Scientist: The target is a DUF2188 domain-containing protein from Pseudomonadaceae, possibly just one domain of it: MTLALKCIVKFDGAGFWTNTVKGKRASCTANDRTAAERLADRLFGEGKATVKQQSSEPGDRDKYIASRWLLTGEALLSGQEQSHA

The starting binder is a nanobody, numbered sequentially along its chain: QVQLVESGGGVVQPGRSLRLSCAASGSTSGVAFMGWYRQAPGKQRELVASIRISNGKTNYADSVKGRFTISRDNSKNTMYLQMNSLKPEDTAVYYCYAFDLSGLVGGYLKLTFYWGQGTQVTVSS

Predicted starting complex, target first:
């Protein structure tokens, strides 16, 4: 089943960092898209998700939010829908 | 456009100090961070120190905390790195950077890094 999750990427003076999404976080020193891709890999499995940049919002610049992303992939489930959870 | 010019690099003995300077010119109003990276031969570029322009908040790599101090002189549009207690491990090319986070292009913030040419610091034992 396909899930879509959102994240933001901030620059902190040293690199680009995502917010925490479902307990996961990622970074990249040089590139905001790469940080988002690494988060997607951690959430969905390596190479199993796509990222699409979303429009910036008012106030993003003042909060050092460099970019916003939609992460789309097949959910990594620890059990089947049949109530393993 | 932002131009950055570093100076102050050199060859020094361990335990000595150096002060690097980074003079910024051009359209600096959109610059959100300035700082220093370094790159030793065969290693990846790594952060040394950064400063947030809006409030002066600093950040340091663990390897330089307590030894290096980043500062800025607004009147000269110049940033400094005071490097004390230098070690052979500090040998690298030091690059000044400025991060500009300004304007929207097609609904996205424009992200621009500006880099200086680099200045060599060599700490020879």
């Amino acid at each position: 089943m396909t899930l879509a999750l959102k994240c933001i990427v901030k620059f902190d003076g040293a690199g680009f960092w995502t917010n925490t999404v479902k307990g996961k976080r990622a970074s990249c020193t040089a590139n905001d898209r790469t940080a988002a891709e690494r988060l997607a890999d951690r959430l969905f499995g390596e190479g199993k998700a796509t990222v699409k940049q979303q429009s910036s919002e008012p106030g993003d610049r003042d909060k050092y939010i460099a970019s916003r992303w939609l992460l789309t992939g097949e959910a990594l489930l620890s059990g089947q829908e049949q109530s393993h959870a | 456009q932002v131009q950055l010019v570093e100076s102050g690099g050199g060859v020094v003995q361990p335990g000595r100090s150096l002060r690097l300077s980074c003079a910024a010119s051009g359209s600096t109003s959109g610059v959100a961070f300035m700082g220093w990276y370094r790159q030793a031969p065969g290693k990846q570029r790594e952060l040394v120190a950064s400063i947030r322009i809006s409030n002066g908040k600093t950040n340091y790599a663990d390897s330089v905390k307590g030894r290096f101090t980043i500062s800025r002189d607004n009147s000269k549009n110049t940033m400094y790195l005071q490097m004390n207690s230098l070690k052979p491990e500090d040998t690298a090319v030091y690059y000044c950077y400025a991060f500009d986070l300004s304007g929207l292009v097609g609904g996205y913030l424009k992200l621009t890094f500006y880099w200086g040419q680099g200045t060599q610091v060599t700490v020879s034992s």

Where does it sit?

Colleague: All structures and binding outcomes here are predictions from modelling, not measurements. The nanobody's CDR3 reaches across the target's strand residues F11, F16, Q53 and A66, helix residues D32, D60 and R61, and the Q54–S56 loop. CDR1, CDR2 and some framework residues meet the target's D12–A14 loop and Y64.

Scientist: What does F33H in CDR1 do?

Colleague: It ranks lower than the start. Like phenylalanine, histidine lies against the target's F11, D12, G13 and Y64, and it adds a hydrogen bond to the F11 backbone. That bond may not compensate for a smaller, more polar ring.

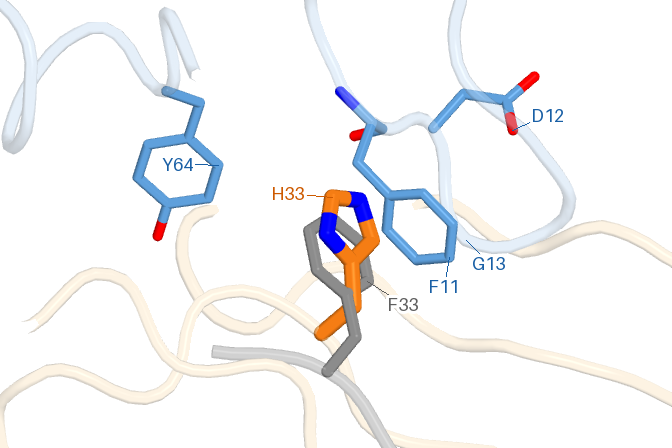
F33H beside target F11, D12, G13 and Y64, with the old side chain gray, the new one orange and target residues blue. The close-ups each come from a single predicted structure, whose polar contacts are dashed; the text counts only contacts that most of the models share.

Scientist: And Y108G in CDR3?

Colleague: The variant comes out far behind in the prediction, with no reliable pose. Tyrosine covers the target's Q53, Q54 and S55. Glycine removes that surface and probably loosens the loop.

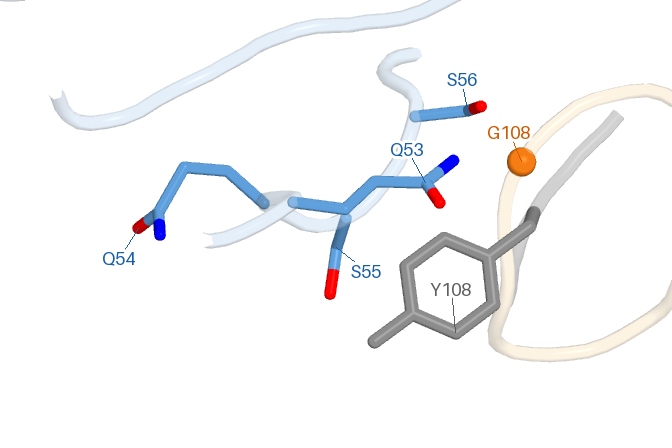
Y108G with target Q53, Q54, S55 and S56.

Scientist: What about Y97V and Y108G together, both in CDR3?

Colleague: Again it ranks far lower, and its placement is uncertain. Valine cannot make tyrosine's hydrogen bond to the target's G13 backbone, but Y108G is so costly alone that the effect of Y97V stays hidden.

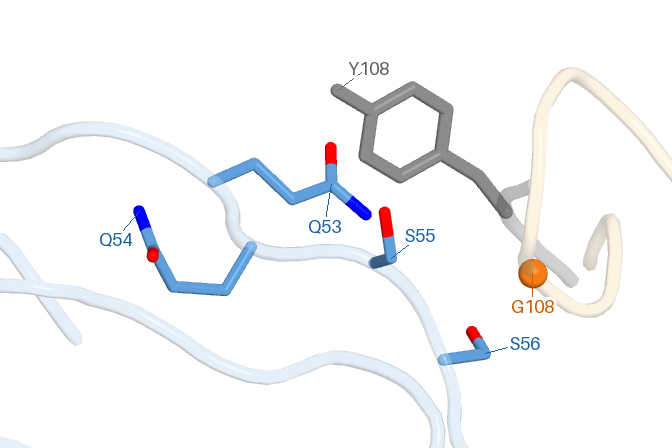
Y108G by target Q53–S56, with the variant laid onto the earlier design's pose.

Scientist: How does S50T in CDR2 fare with L101P in CDR3?

Colleague: The pair is predicted to be deleterious, and no dependable pose emerges. Binder S50 hydrogen-bonds to the target's G13 backbone, where threonine's extra methyl might crowd it. Binder L101 rests against target R61 and Y64 and bonds to R61 through its backbone, which proline would constrain. Either could be responsible.

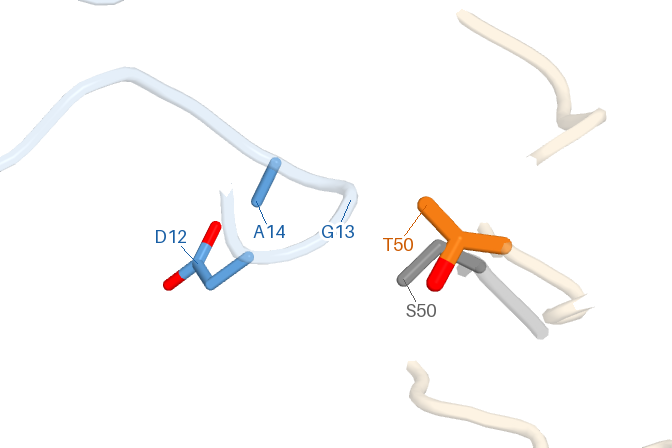
S50T near target D12, G13 and A14.

Scientist: What happens with A32M in CDR1?

Colleague: The modelled interaction gets stronger, making this the incumbent. Alanine reaches only the target's Y64, while the longer, flexible methionine also meets R61. That reach may explain the gain, though binder D100 also forms a salt bridge with R61, and binder F99 loses touch with target F16.

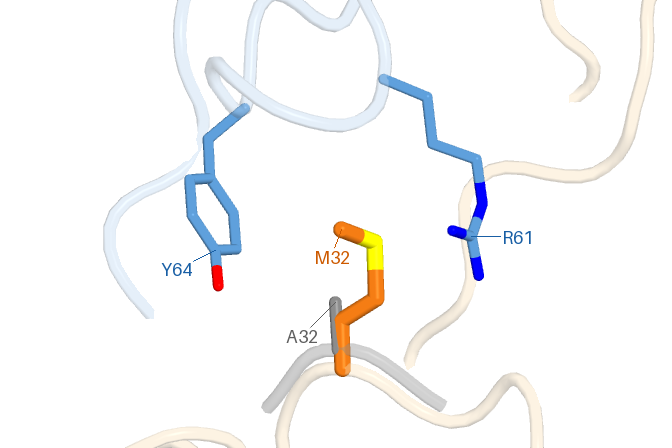
A32M with target R61 and Y64.

Scientist: Now L101P with L109R, both in CDR3?

Colleague: That ranks far below the incumbent, without a trustworthy pose. Binder L109 lies along the target's S56, D60 and R61, so arginine could meet repulsion from R61 despite the acidic D60. Proline again removes the leucine at 101, and the effects cannot be separated.

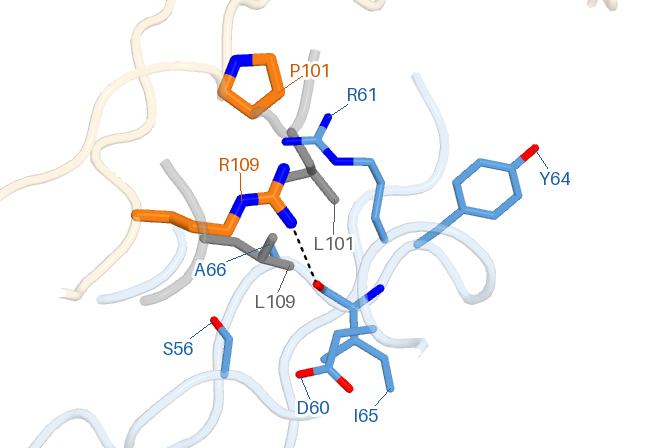
L109R and L101P among target S56, D60, R61, Y64, I65 and A66.

Scientist: And F99Y with G107K, also in CDR3?

Colleague: This variant comes out ahead in the prediction, and both substitutions carry forward. Tyrosine touches the target's F11 and F16, where phenylalanine was touching only F11. Lysine keeps the backbone hydrogen bond with target S56 and adds contact with S55. Either may help, and the gain comes despite losing the D100 salt bridge.

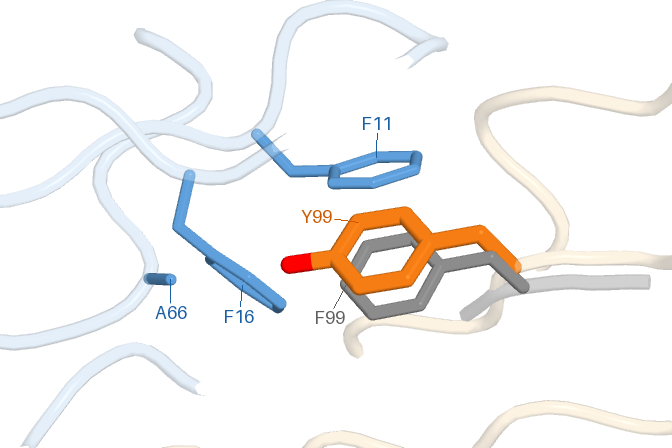
F99Y with target F11, F16 and A66.

Scientist: What does R52A in CDR2 do?

Colleague: The modelled interaction gets weaker. Arginine lies against the target's Y64 ring, which alanine hardly reaches, so length seems useful here. Framework Y37 also loses its hydrogen bond to the target's A14 backbone.

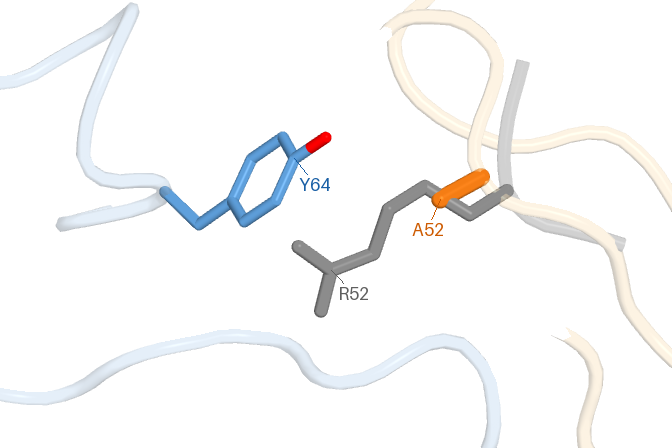
R52A beside target Y64.

Scientist: And K110R in CDR3?

Colleague: It is predicted to be neutral, so the incumbent stays. Neither side chain makes lasting contact with the target, and the charge is unchanged.

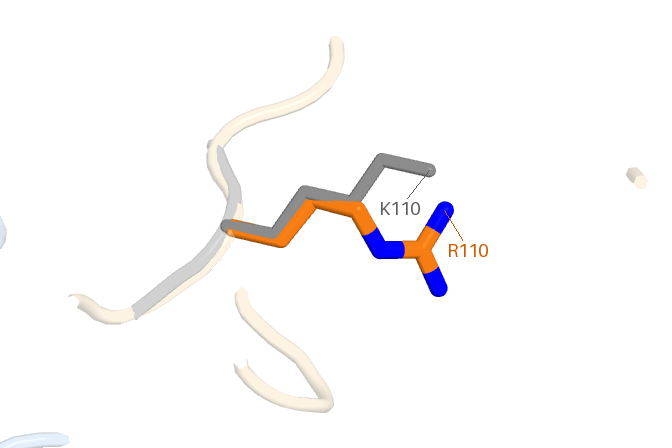
K110R, with no target residue close enough to draw.

Scientist: What about F113I, further along CDR3?

Colleague: It ranks far lower, and the model cannot place the nanobody with confidence. Phenylalanine joins the target's F11 and F16 in an aromatic cluster, which the smaller, branched isoleucine probably cannot fill.

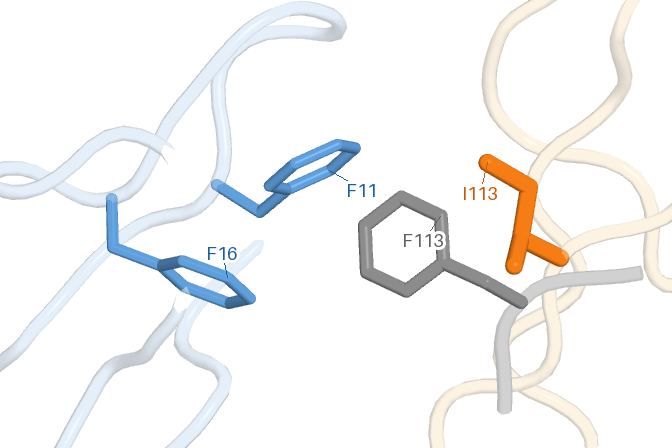
F113I with target F11 and F16.

Scientist: Suppose Y99F is combined with F113Y?

Colleague: The modelled interaction gets much weaker. Binder residue 99 still meets the target's F11 and F16, but tyrosine at 113 loses F16, and binder Y97 loses F11. A hydroxyl at 113 may disturb the cluster, although the reversal at 99 could contribute.

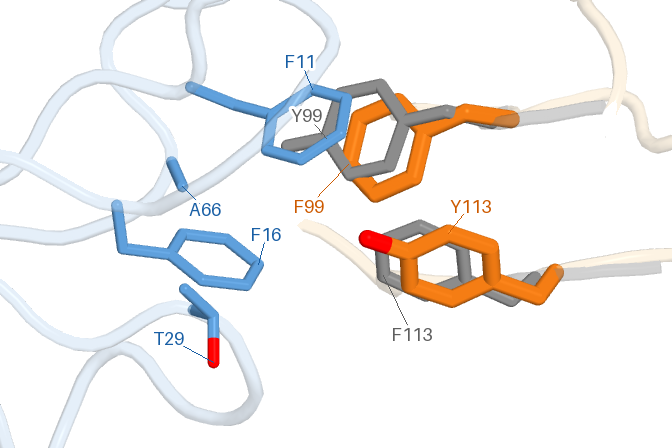
Y99F and F113Y near target F11, F16, T29 and A66.

Scientist: How does L101F in CDR3 fare?

Colleague: It comes out far behind in the prediction. Phenylalanine still touches the target's R61 but loses the backbone hydrogen bond to it and the contact with A66. Binder L111 also loses target F16, suggesting that the bulky ring displaces the loop.

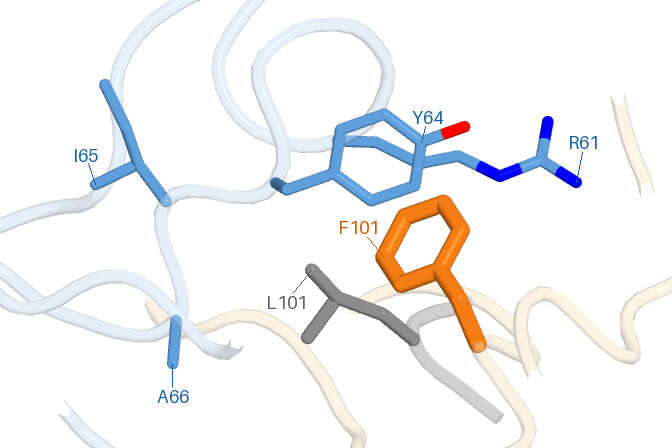
L101F with target R61, Y64, I65 and A66.

Scientist: And L111Y in the same loop?

Colleague: That substitution is predicted to be beneficial and joins the incumbent. Leucine touches the target's F16 and A66. Tyrosine keeps F16, gives up A66, and both contacts and hydrogen-bonds to target D32. A ring with a polar tip seems to suit this spot between an aromatic and an acidic residue. Binder L101 also regains target Y64.

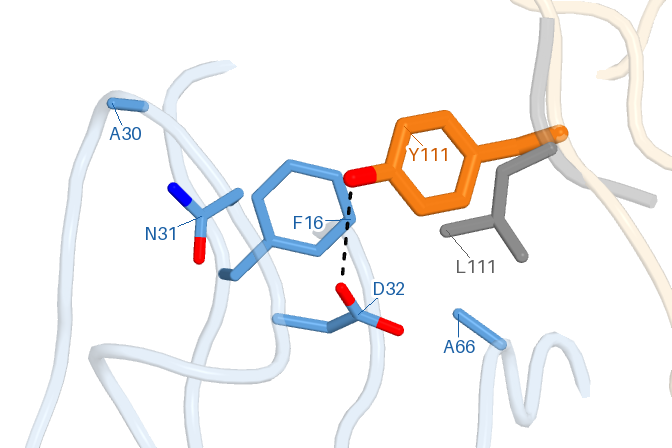
L111Y with target F16, A30, N31, D32 and A66.

Scientist: What does L101F do with Y111 in place?

Colleague: It ranks lower here too. Phenylalanine loses the hydrogen bond to target R61 and the contacts with Y64 and A66. Binder Y111 shifts from the target's F16 and D32 toward I65 and A66, so the ring again appears to unsettle its neighbor.

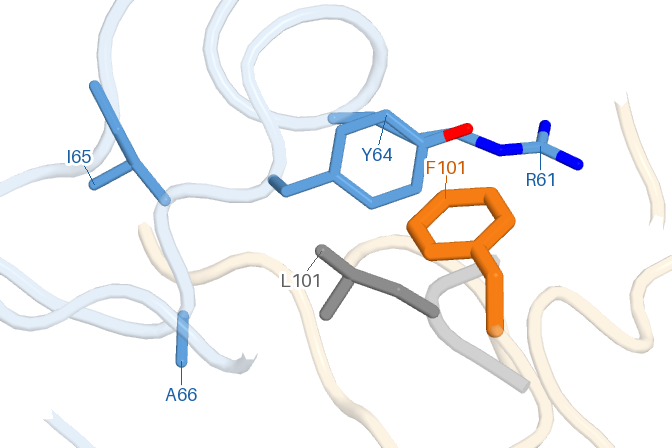
L101F on the Y111 design, near target R61, Y64, I65 and A66.

Scientist: What about L101I with Y108F?

Colleague: The variant comes out behind in the prediction. Phenylalanine at 108 keeps the target's Q53, Q54 and S55. Isoleucine keeps the R61 contact and bond but loses target Y64 and A66. That points toward leucine's shape mattering, though the missing hydroxyl at 108 could also count.

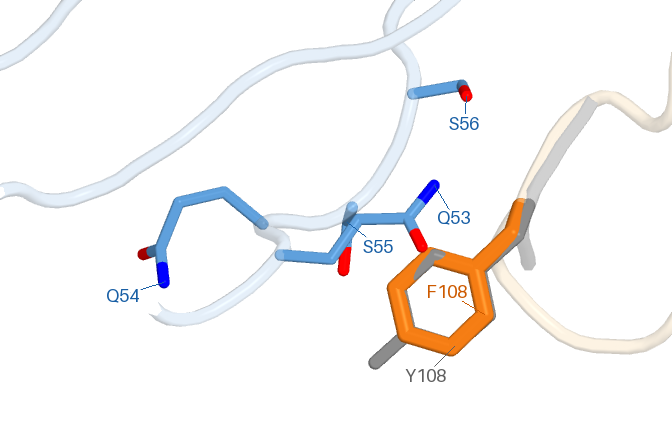
Y108F with target Q53, Q54, S55 and S56.

Scientist: And S102I in CDR3?

Colleague: It is predicted to be deleterious. Both residues merely graze the target's R61, but neighboring binder L101 loses target Y64 and A66. The cost may therefore be indirect, through the loop's shape.

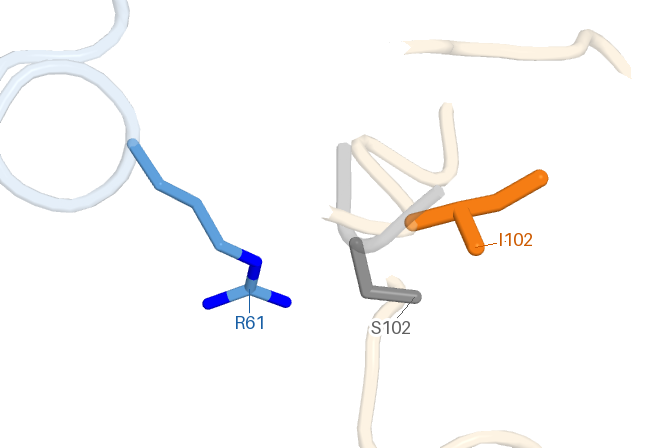
S102I near target R61.

Scientist: Back in CDR1, what does F33W do?

Colleague: It ranks about level, so F33 stays. Tryptophan keeps the target's F11, D12, G13 and Y64 and adds a hydrogen bond to the F11 backbone. Histidine makes that bond too and ranks lower, so a large hydrophobic ring seems to matter more than the bond.

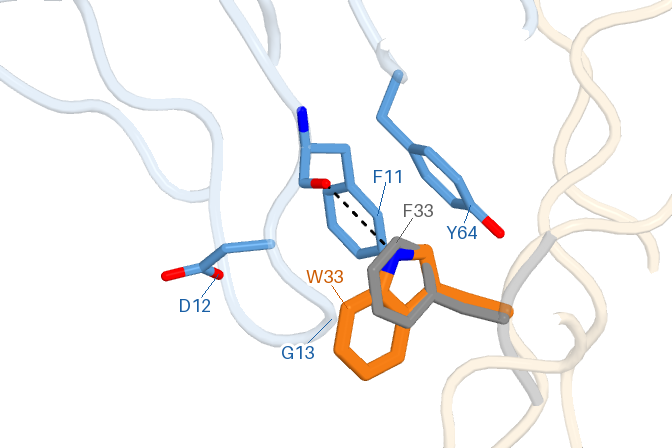
F33W with target F11, D12, G13 and Y64.

Scientist: And M32L next door?

Colleague: The prediction is essentially unchanged, and methionine stays. Leucine keeps the target's Y64 but loses R61, while the backbone of binder G30 gains a hydrogen bond to R61. Reaching R61 from position 32 is apparently not essential.

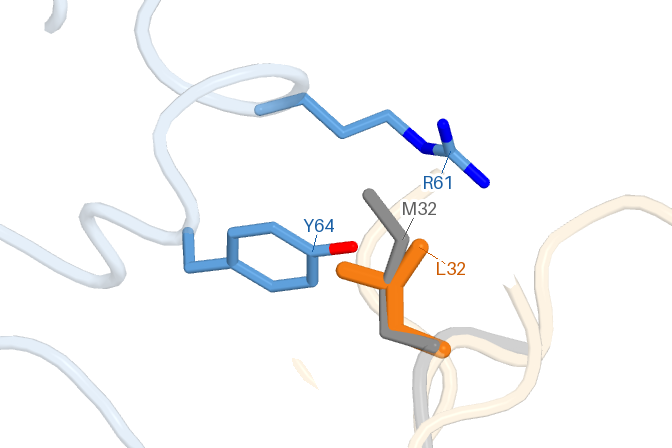
M32L beside target R61 and Y64.

Scientist: What about M32A with Y111M?

Colleague: The modelled interaction gets far weaker. Alanine keeps the target's Y64 but loses R61. Methionine at 111 touches target F16, D32 and A66 but lacks the hydrogen bond to D32. Both remove residues that earlier improved the prediction, so both may contribute.

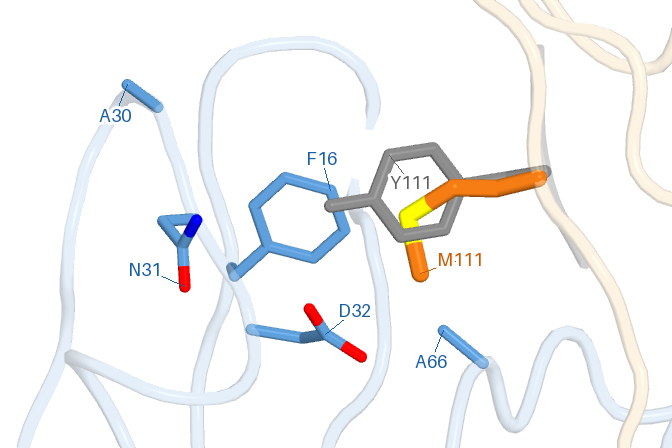
Y111M with target F16, A30, N31, D32 and A66.

Scientist: Which design is best overall?

Colleague: The one carrying A32M, F99Y, G107K and L111Y. It ranks far higher than the start, and its interface is predicted with confidence.

Its sequence is: QVQLVESGGGVVQPGRSLRLSCAASGSTSGVMFMGWYRQAPGKQRELVASIRISNGKTNYADSVKGRFTISRDNSKNTMYLQMNSLKPEDTAVYYCYAYDLSGLVGKYLKYTFYWGQGTQVTVSS

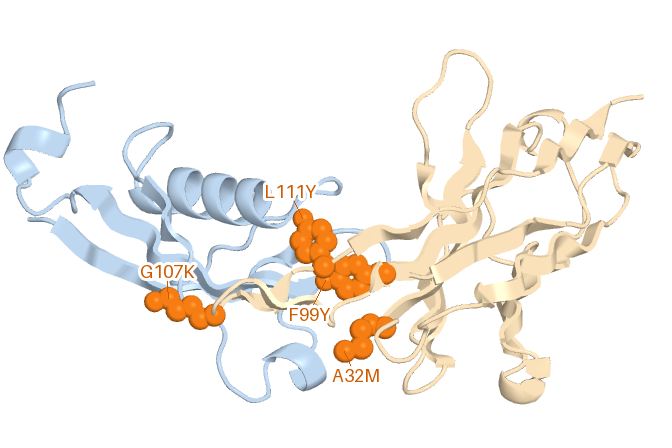
The final complex, with the target pale blue, the binder pale orange and the side chains that differ from the start as orange spheres.

Scientist: So what does this target want from a binder?

Colleague: The predictions favor aromatic rings around the target's F11 and F16: phenylalanine at binder position 113, phenylalanine or tryptophan at 33, and tyrosine at 111, which also bonds to target D32. Around the target's R61, Y64 and A66, they favor leucine at binder 101, methionine or leucine at 32, and a long side chain such as arginine at 52. Along target Q53–S56, they favor a ring at binder 108. Y99 and K107 are supported only as a pair. The best design also keeps binder Y37, S50, Y97 and L109 hydrogen-bonded to the target, though none is changed alone.

The predictions argue against stripping the side chains at binder 52 or 108, replacing F113 or L101, and introducing histidine at 33 or isoleucine at 102. An added hydrogen bond is no guarantee of a predicted gain, and hydrophobic side chains seem to need the right shape for their spot.